Client: A proline in a loop of my target, the ribonuclease P protein component, lies against two helices of my minibinder.

Target: MIAVRSSVRRRYRLRSKDRFQQVRRQGRSYKHRLVILVTLPNDLPYSRFGFTASRRIGNAVKRNRARRLMREAVRLRLGDIKPGWDAVFIARKPIVDATFHEVRAACEALLTQADLLQHPDPNAISPRSP

Starting binder: MRRRRLRLIRRIFRVMRKVDWDAEEGMDQLYLWIAKNLRYILRRGGRITPSSRDFGRTTVRALKILLRFLRKAGDRRNARLVRQIIKLMERLFA

Computed backbone of the complex, before any changes:
């Protein structure tokens, strides 16, 4: 198995402000208590991911943690996520008190609902659905 | 024929080993996707499910987009190899 380098992973980040806003305006939404996922097809041979947390979540430390947890949840499943999609993960306020395990389960549930996750984790104990 | 599918998967992996998966942005994400799903089919003895066919359609679409990028970049070697993978993928799910 070829290891994915960290510098290459930065290429999967949705960095265009305009595209980020387009996905949020025109994409399809999937909601979980901890996270909202918004998806829009792209014309690329790979998927791109954006992570956001508004000031309503809390201070900068809490917002940075929320983004980091969602990013890590996606990173662990990168080989299972269908190519060709732009996906924005939006933290909701309850994420501040969530464990990584809970955030991972939320992201996986949302990706499954969006039909973007090819092999749902067979060891998933409790999907968190809205 | 499951034996024919297993031979096709092994041939796809042989061609994939020749590709420079760092040549264009996003190729390593696509490599992980293809490799993981093909290994899944191998572990199930070549059994094809509706999920496997969705993987095949998704992958061929993505590889055709990559092929256009490689041709535009003038990367003839990787373009040739990717075209071979597309054809083998299409045969696998035919």
């Amino acid at each position: 198995m070829i290891a994915v380098r960290s510098s290459v992973r930065r290429r999967y980040r949705l960095r265009s402000k305009d595209r980020f806003q387009q996905v949020r305006r025109q994409g399809r939404s999937y909601k979980h208590r901890l996270v909202i996922l918004v998806t829009l097809p792209n014309d690329l041979p790979y998927s791109r991911f954006g992570f956001t947390a508004s000031r309503r979540i809390g201070n900068a430390v809490k917002r940075n943690r929320a983004r980091r947890l969602m990013r890590e949840a996606v990173r662990l499943r990168l080989g299972d996520i269908k190519p060709g999609w732009d996906a924005v993960f939006i933290a909701r306020k309850p994420i501040v008190d969530a464990t990584f395990h809970e955030v991972r389960a939320a992201c996986e549930a949302l990706l499954t609902q969006a039909d973007l996750l090819q092999h749902p984790d067979p060891n998933a104990i409790s999907p968190r659905s809205p | 024929m499951r034996r024919r599918r297993l031979r096709l998967i092994r041939r796809i992996f042989r061609v994939m080993r020749k590709v420079d998966w760092d040549a264009e942005e996003g190729m390593d994400q696509l490599y992980l996707w293809i490799a993981k799903n093909l290994r899944y089919i191998l572990r199930r003895g070549g059994r094809i499910t509706p999920s496997s066919r969705d993987f095949g359609r998704t992958t061929v679409r993505a590889l055709k987009i990559l092929l256009r990028f490689l041709r535009k970049a003038g990367d003839r070697r990787n373009a040739r190899l990717v075209r071979q993978i597309i054809k083998l993928m299409e045969r696998l799910f035919a």

Consultant: That is the target's P83. Every structure and change in binding we discuss is a prediction, with no measurement behind it.

Client: What comes of the binder mutations W33Y and R47L? W33 rests on target D80 through P83 and Q118, while R47 has no steady partner.

Consultant: This design is predicted to bind more tightly and becomes the parent sequence. Y33 gives up D80, keeps the other contacts and hydrogen-bonds to Q118. Its hydroxyl may explain the gain, though R47L could contribute.

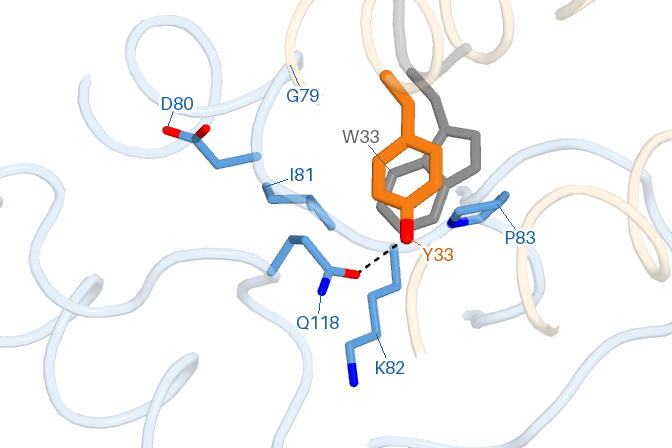
W33Y by target K82, P83 and Q118, with the old side chain gray, the new orange and the target blue. Dashes in these pictures mark polar contacts in a single prediction; some don't hold up in repeat predictions, and the text doesn't count them.

Client: And Q29I with Y33M? Q29, also in helix 2, touches target Y12, Y46 and S47, hydrogen-bonding to Y12 and the S47 backbone.

Consultant: Predicted binding is far weaker. The binder shifts, leaving I29 on target Y12 and L78, and M33 on G79 and P83. Both positions lose their hydrogen bonds, which probably help set the pose.

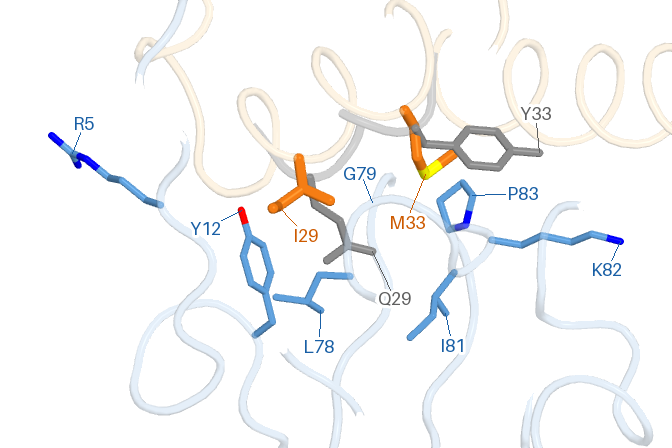
Q29I and Y33M near target Y12, L78, G79 and P83.

Client: What about L30F with Y33L? Both old residues touch target P83.

Consultant: The pair underperforms badly in silico. No reliable pose emerges, so contacts cannot tell us why.

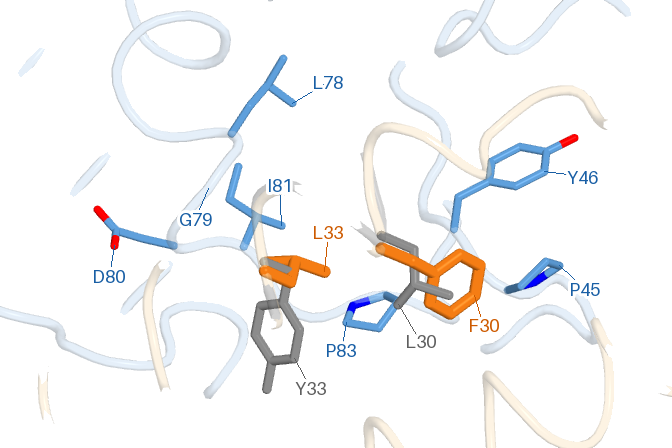
L30F and Y33L laid onto the parent's pose, near target P45 and P83.

Client: Suppose D22E accompanies Y33G. D22, in a binder loop, forms a salt bridge with target R11, and Y33 covers I81 through P83.

Consultant: That is predicted to weaken binding greatly. E22 loses the bridge, G33 only grazes target G79, and the binder shifts, breaking its S51 hydrogen bonds to target Q118. Removing the ring plausibly takes away a central support.

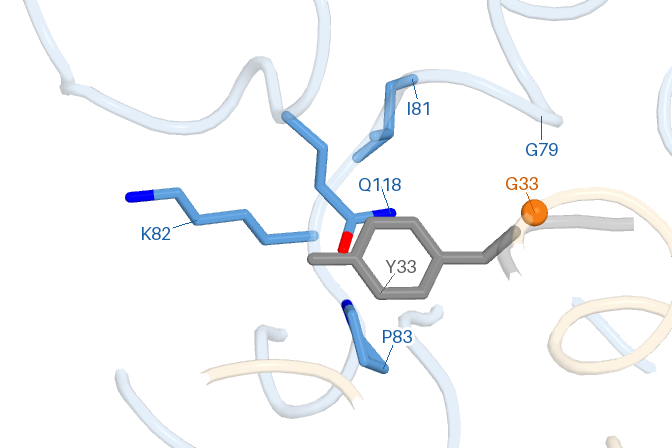
Y33G beside target G79, P83 and Q118.

Client: How do R44L and D54S fare? R44 brushes target I125, and D54, in helix 3, pairs with target K82.

Consultant: They are predicted to weaken binding sharply. The pose moves, L44 has no lasting contact, and S54 just reaches target Q118. I suspect the lost salt bridge, since serine cannot offset lysine's charge.

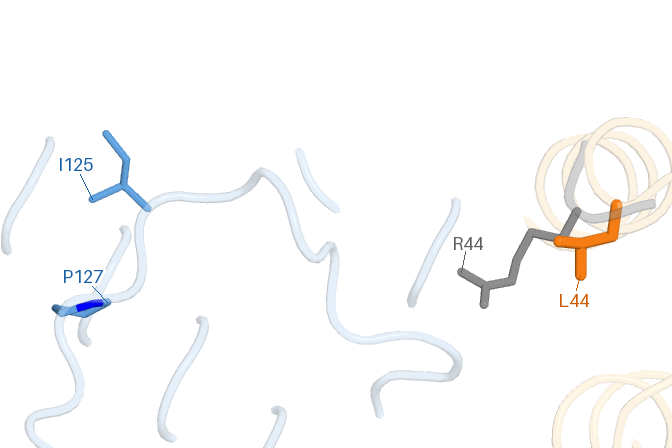
R44L near target I125 and P127.

Client: And Y31H with L66P? Y31 has no steady contact, while L66 lies against target P45.

Consultant: This design is predicted to bind much more weakly. H31 stays unengaged and P66 still meets P45, but the binder's A62 and I65 lose target P83 and D43, respectively. Proline lacks a backbone amide hydrogen and may distort helix 3.

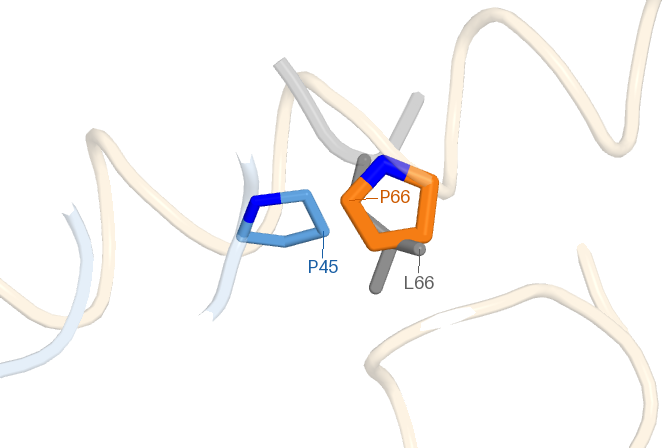
L66P against target P45.

Client: Take Y40F with A62V. Y40 has no regular partner, and A62 sits against target P45 and P83.

Consultant: In silico, it underperforms by a wide margin. F40 reaches target P120 and V62 keeps both prolines, but the binder's D22 and D28 lose their salt bridges to target R11. Branched valine may fit poorly where alanine sits, though its effect isn't isolated.

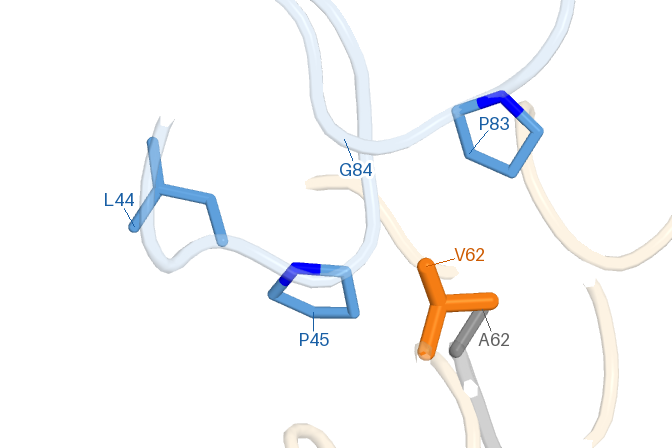
A62V beside target P45 and P83.

Client: What does R44D do alone, reversing the charge that skims target I125?

Consultant: Predicted binding is about the same, so the parent sequence stays. D44 has no stable contact. This position seems tolerant, which points to D54S as the trouble in the earlier pair.

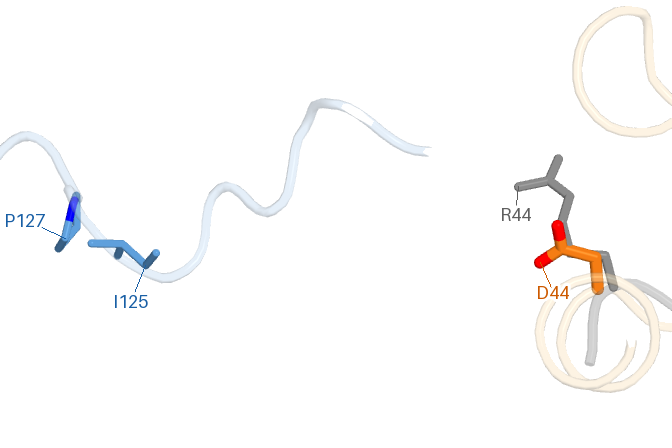
R44D near target I125 and P127.

Client: And Y40R, replacing that unengaged tyrosine in helix 2?

Consultant: It performs about level with the parent sequence in silico and isn't kept. R40 forms a salt bridge with target D80, hydrogen-bonds to the Q118 backbone and touches P120. The cost of ordering and desolvating arginine may cancel those gains.

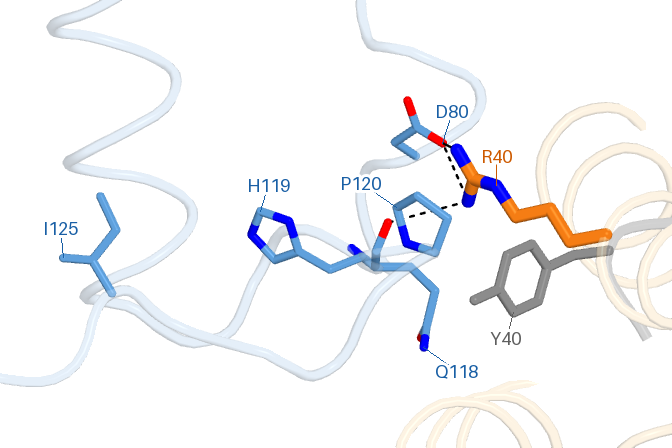
Y40R with target D80, Q118 and P120.

Client: What of D22W with Y31L? D22 pairs with target R11, and Y31 has no steady partner.

Consultant: Binding is predicted to be far weaker. W22 trades the salt bridge for contact with target I2, and L31 remains unengaged. The lost charge may matter, or Y31 may support the binder's own fold.

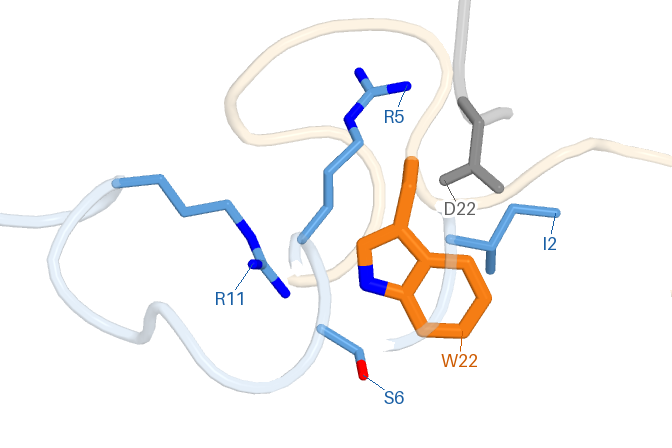
D22W near target I2 and R11.

Client: Then D22G with F55D? That changes the same partner of R11, plus a helix 3 ring resting on target Q118.

Consultant: The design underperforms in silico. G22 makes no steady contact. D55 still touches Q118, but the hydrogen bonds from binder Y33 and S51 to that glutamine are rearranged or partly lost. Either disturbance could be responsible.

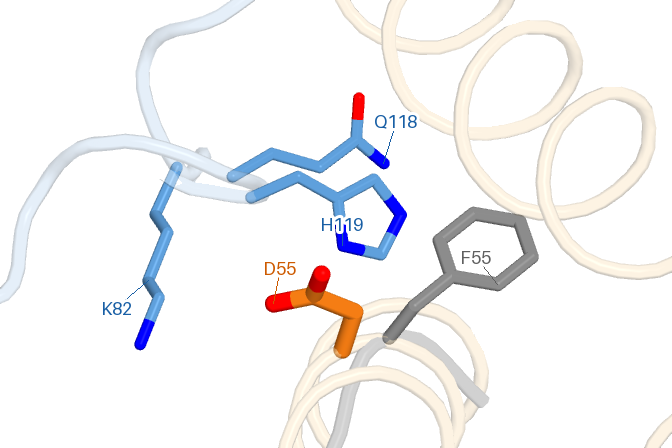
F55D beside target K82, Q118 and H119.

Client: How about Q29F? The glutamine lies on target Y12, Y46 and S47 and hydrogen-bonds to the S47 backbone.

Consultant: It is predicted to strengthen binding and joins the parent sequence. F29 gives up that bond but keeps those neighbours and its backbone hydrogen bond to Y12, while reaching target F49, L78 and I81 through P83. The ring apparently fills a largely hydrophobic pocket that glutamine only partly occupies.

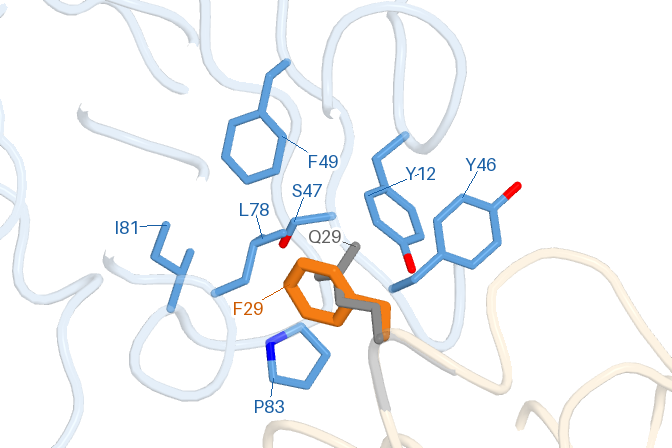
Q29F among target Y12, Y46, F49, L78 and I81.

Client: What happens with D54H, at the salt bridge to target K82?

Consultant: That design is predicted to bind more weakly. H54 touches K82 and hydrogen-bonds to it, but a mostly neutral histidine seems a poor substitute for a negative charge.

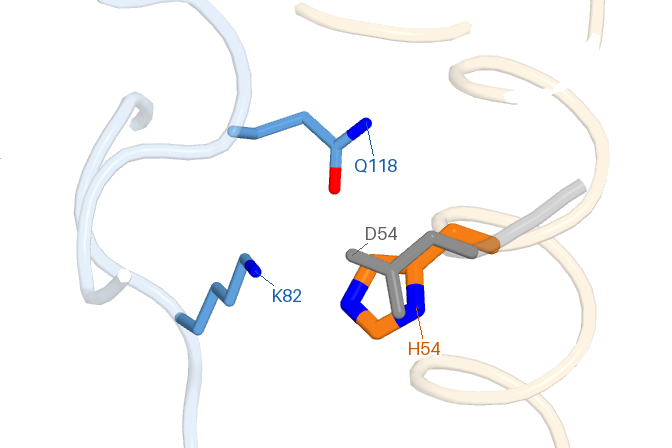
D54H beside target K82 and Q118.

Client: And N37Q with T58I? N37 touches target Q118 and hydrogen-bonds to H119 and the G79 backbone, while T58 meets target P83.

Consultant: Predicted binding hardly moves, and neither is kept. Q37 swaps H119 for target D80, I58 adds target K82, and binder F29 loses its hydrogen bond to Y12. The exchanges may simply balance.

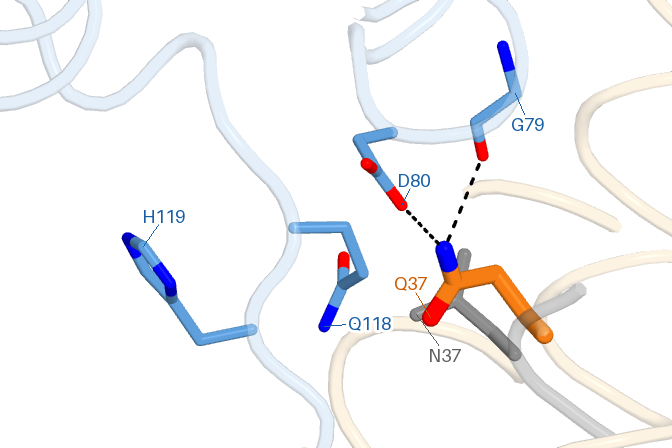
N37Q near target G79, D80 and H119.

Client: Consider D28E with F29Q. D28 pairs with target R11 and hydrogen-bonds to Y12, and F29 occupies the pocket.

Consultant: Together they underperform heavily in silico. E28 keeps R11 but loses Y12. Q29 regains the bond to target S47 but no longer reaches F49 or I81 through P83. Losing the ring probably hurts, and the longer acid may add to the cost.

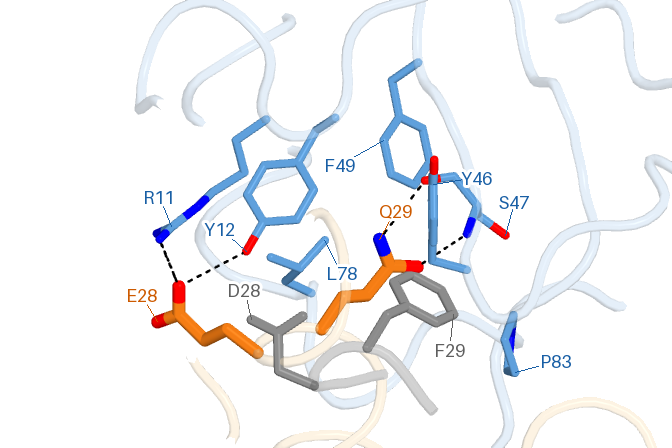
D28E and F29Q by target R11, Y12 and F49.

Client: What about N37Q alone, at the contact with target G79, Q118 and H119?

Consultant: Binding is predicted to be essentially unchanged, and the parent sequence stands. Q37 again hydrogen-bonds to target D80 in place of H119, apparently an even trade.

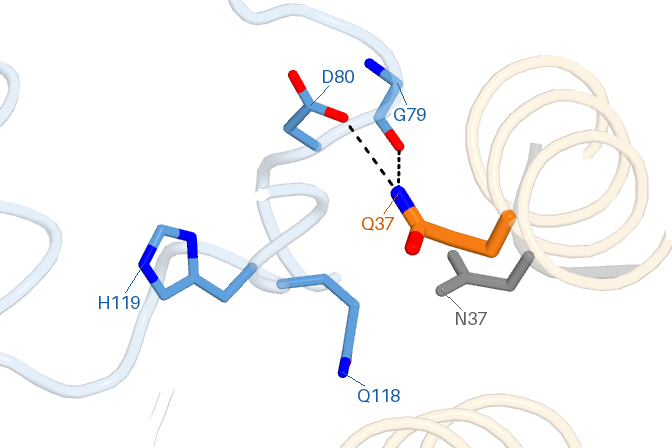
N37Q with target G79, D80, Q118 and H119.

Client: And G26W with S51H? G26, in a loop, lightly touches target Y12, P45 and Y46, while S51 hydrogen-bonds to target Q118.

Consultant: These mutations are predicted to weaken binding. W26 settles on P45 and Y46, while binder E25 loses Y46. H51 keeps only the backbone bond to Q118. Crowding in the loop or the missing serine hydroxyl could explain it.

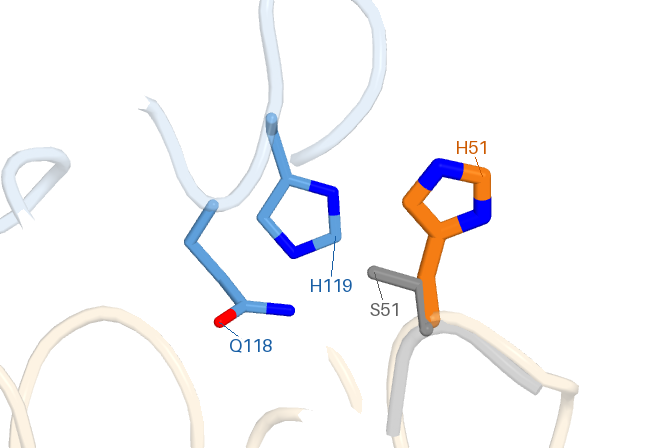
S51H beside target Q118 and H119.

Client: How does I65V do? I65, in helix 3, lies along target D43, L44 and P45.

Consultant: It roughly matches the parent sequence in silico and isn't adopted. V65 keeps L44 and P45, while D43 pairs with binder R68, perhaps compensating for the smaller side chain.

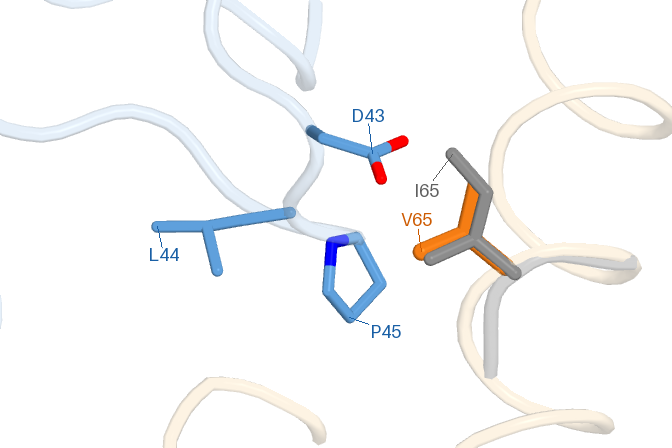
I65V along target D43, L44 and P45.

Client: Which design comes out best overall?

Consultant: The one carrying Q29F, W33Y and R47L. It has a confidently modelled interface and is predicted to bind far more tightly than the start.

Its sequence: MRRRRLRLIRRIFRVMRKVDWDAEEGMDFLYLYIAKNLRYILRRGGLITPSSRDFGRTTVRALKILLRFLRKAGDRRNARLVRQIIKLMERLFA

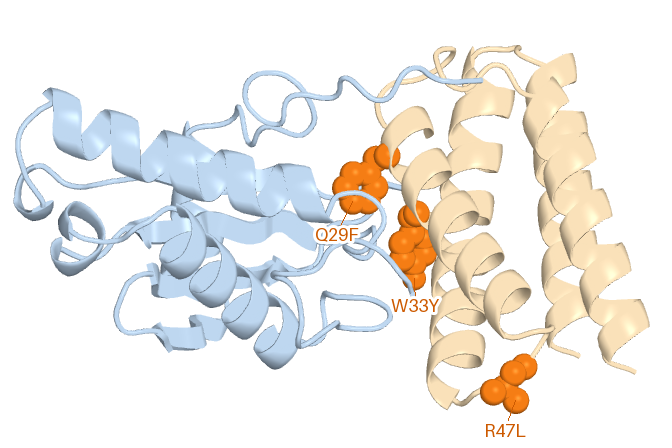
The final complex, target pale blue and binder pale orange, with Q29F, W33Y and R47L as orange spheres.

Client: So what does this target want from a binder?

Consultant: The predictions favor aromatic anchors on helix 2: phenylalanine at 29, in the pocket lined by target Y12, Y46, F49 and L78, and tyrosine at 33, covering target I81 through P83 and bonding to Q118. Around them, they favor aspartates at 28 and 54, facing target R11 and K82, and serine at 51 and phenylalanine at 55 beside Q118. Along helix 3, nonpolar A62, I65, L66 and F69 cover target P45.

Binder positions 37, 40, 44, 58 and 65 tolerate some change, but extra contacts there bring no predicted gain. The predictions argue against removing either aromatic anchor or the charge at 54. They also disfavor proline at 66, added bulk at 62 and replacing D22 or Y31, though that evidence, like the case for positions 28, 33, 51 and 55, comes only from paired mutations.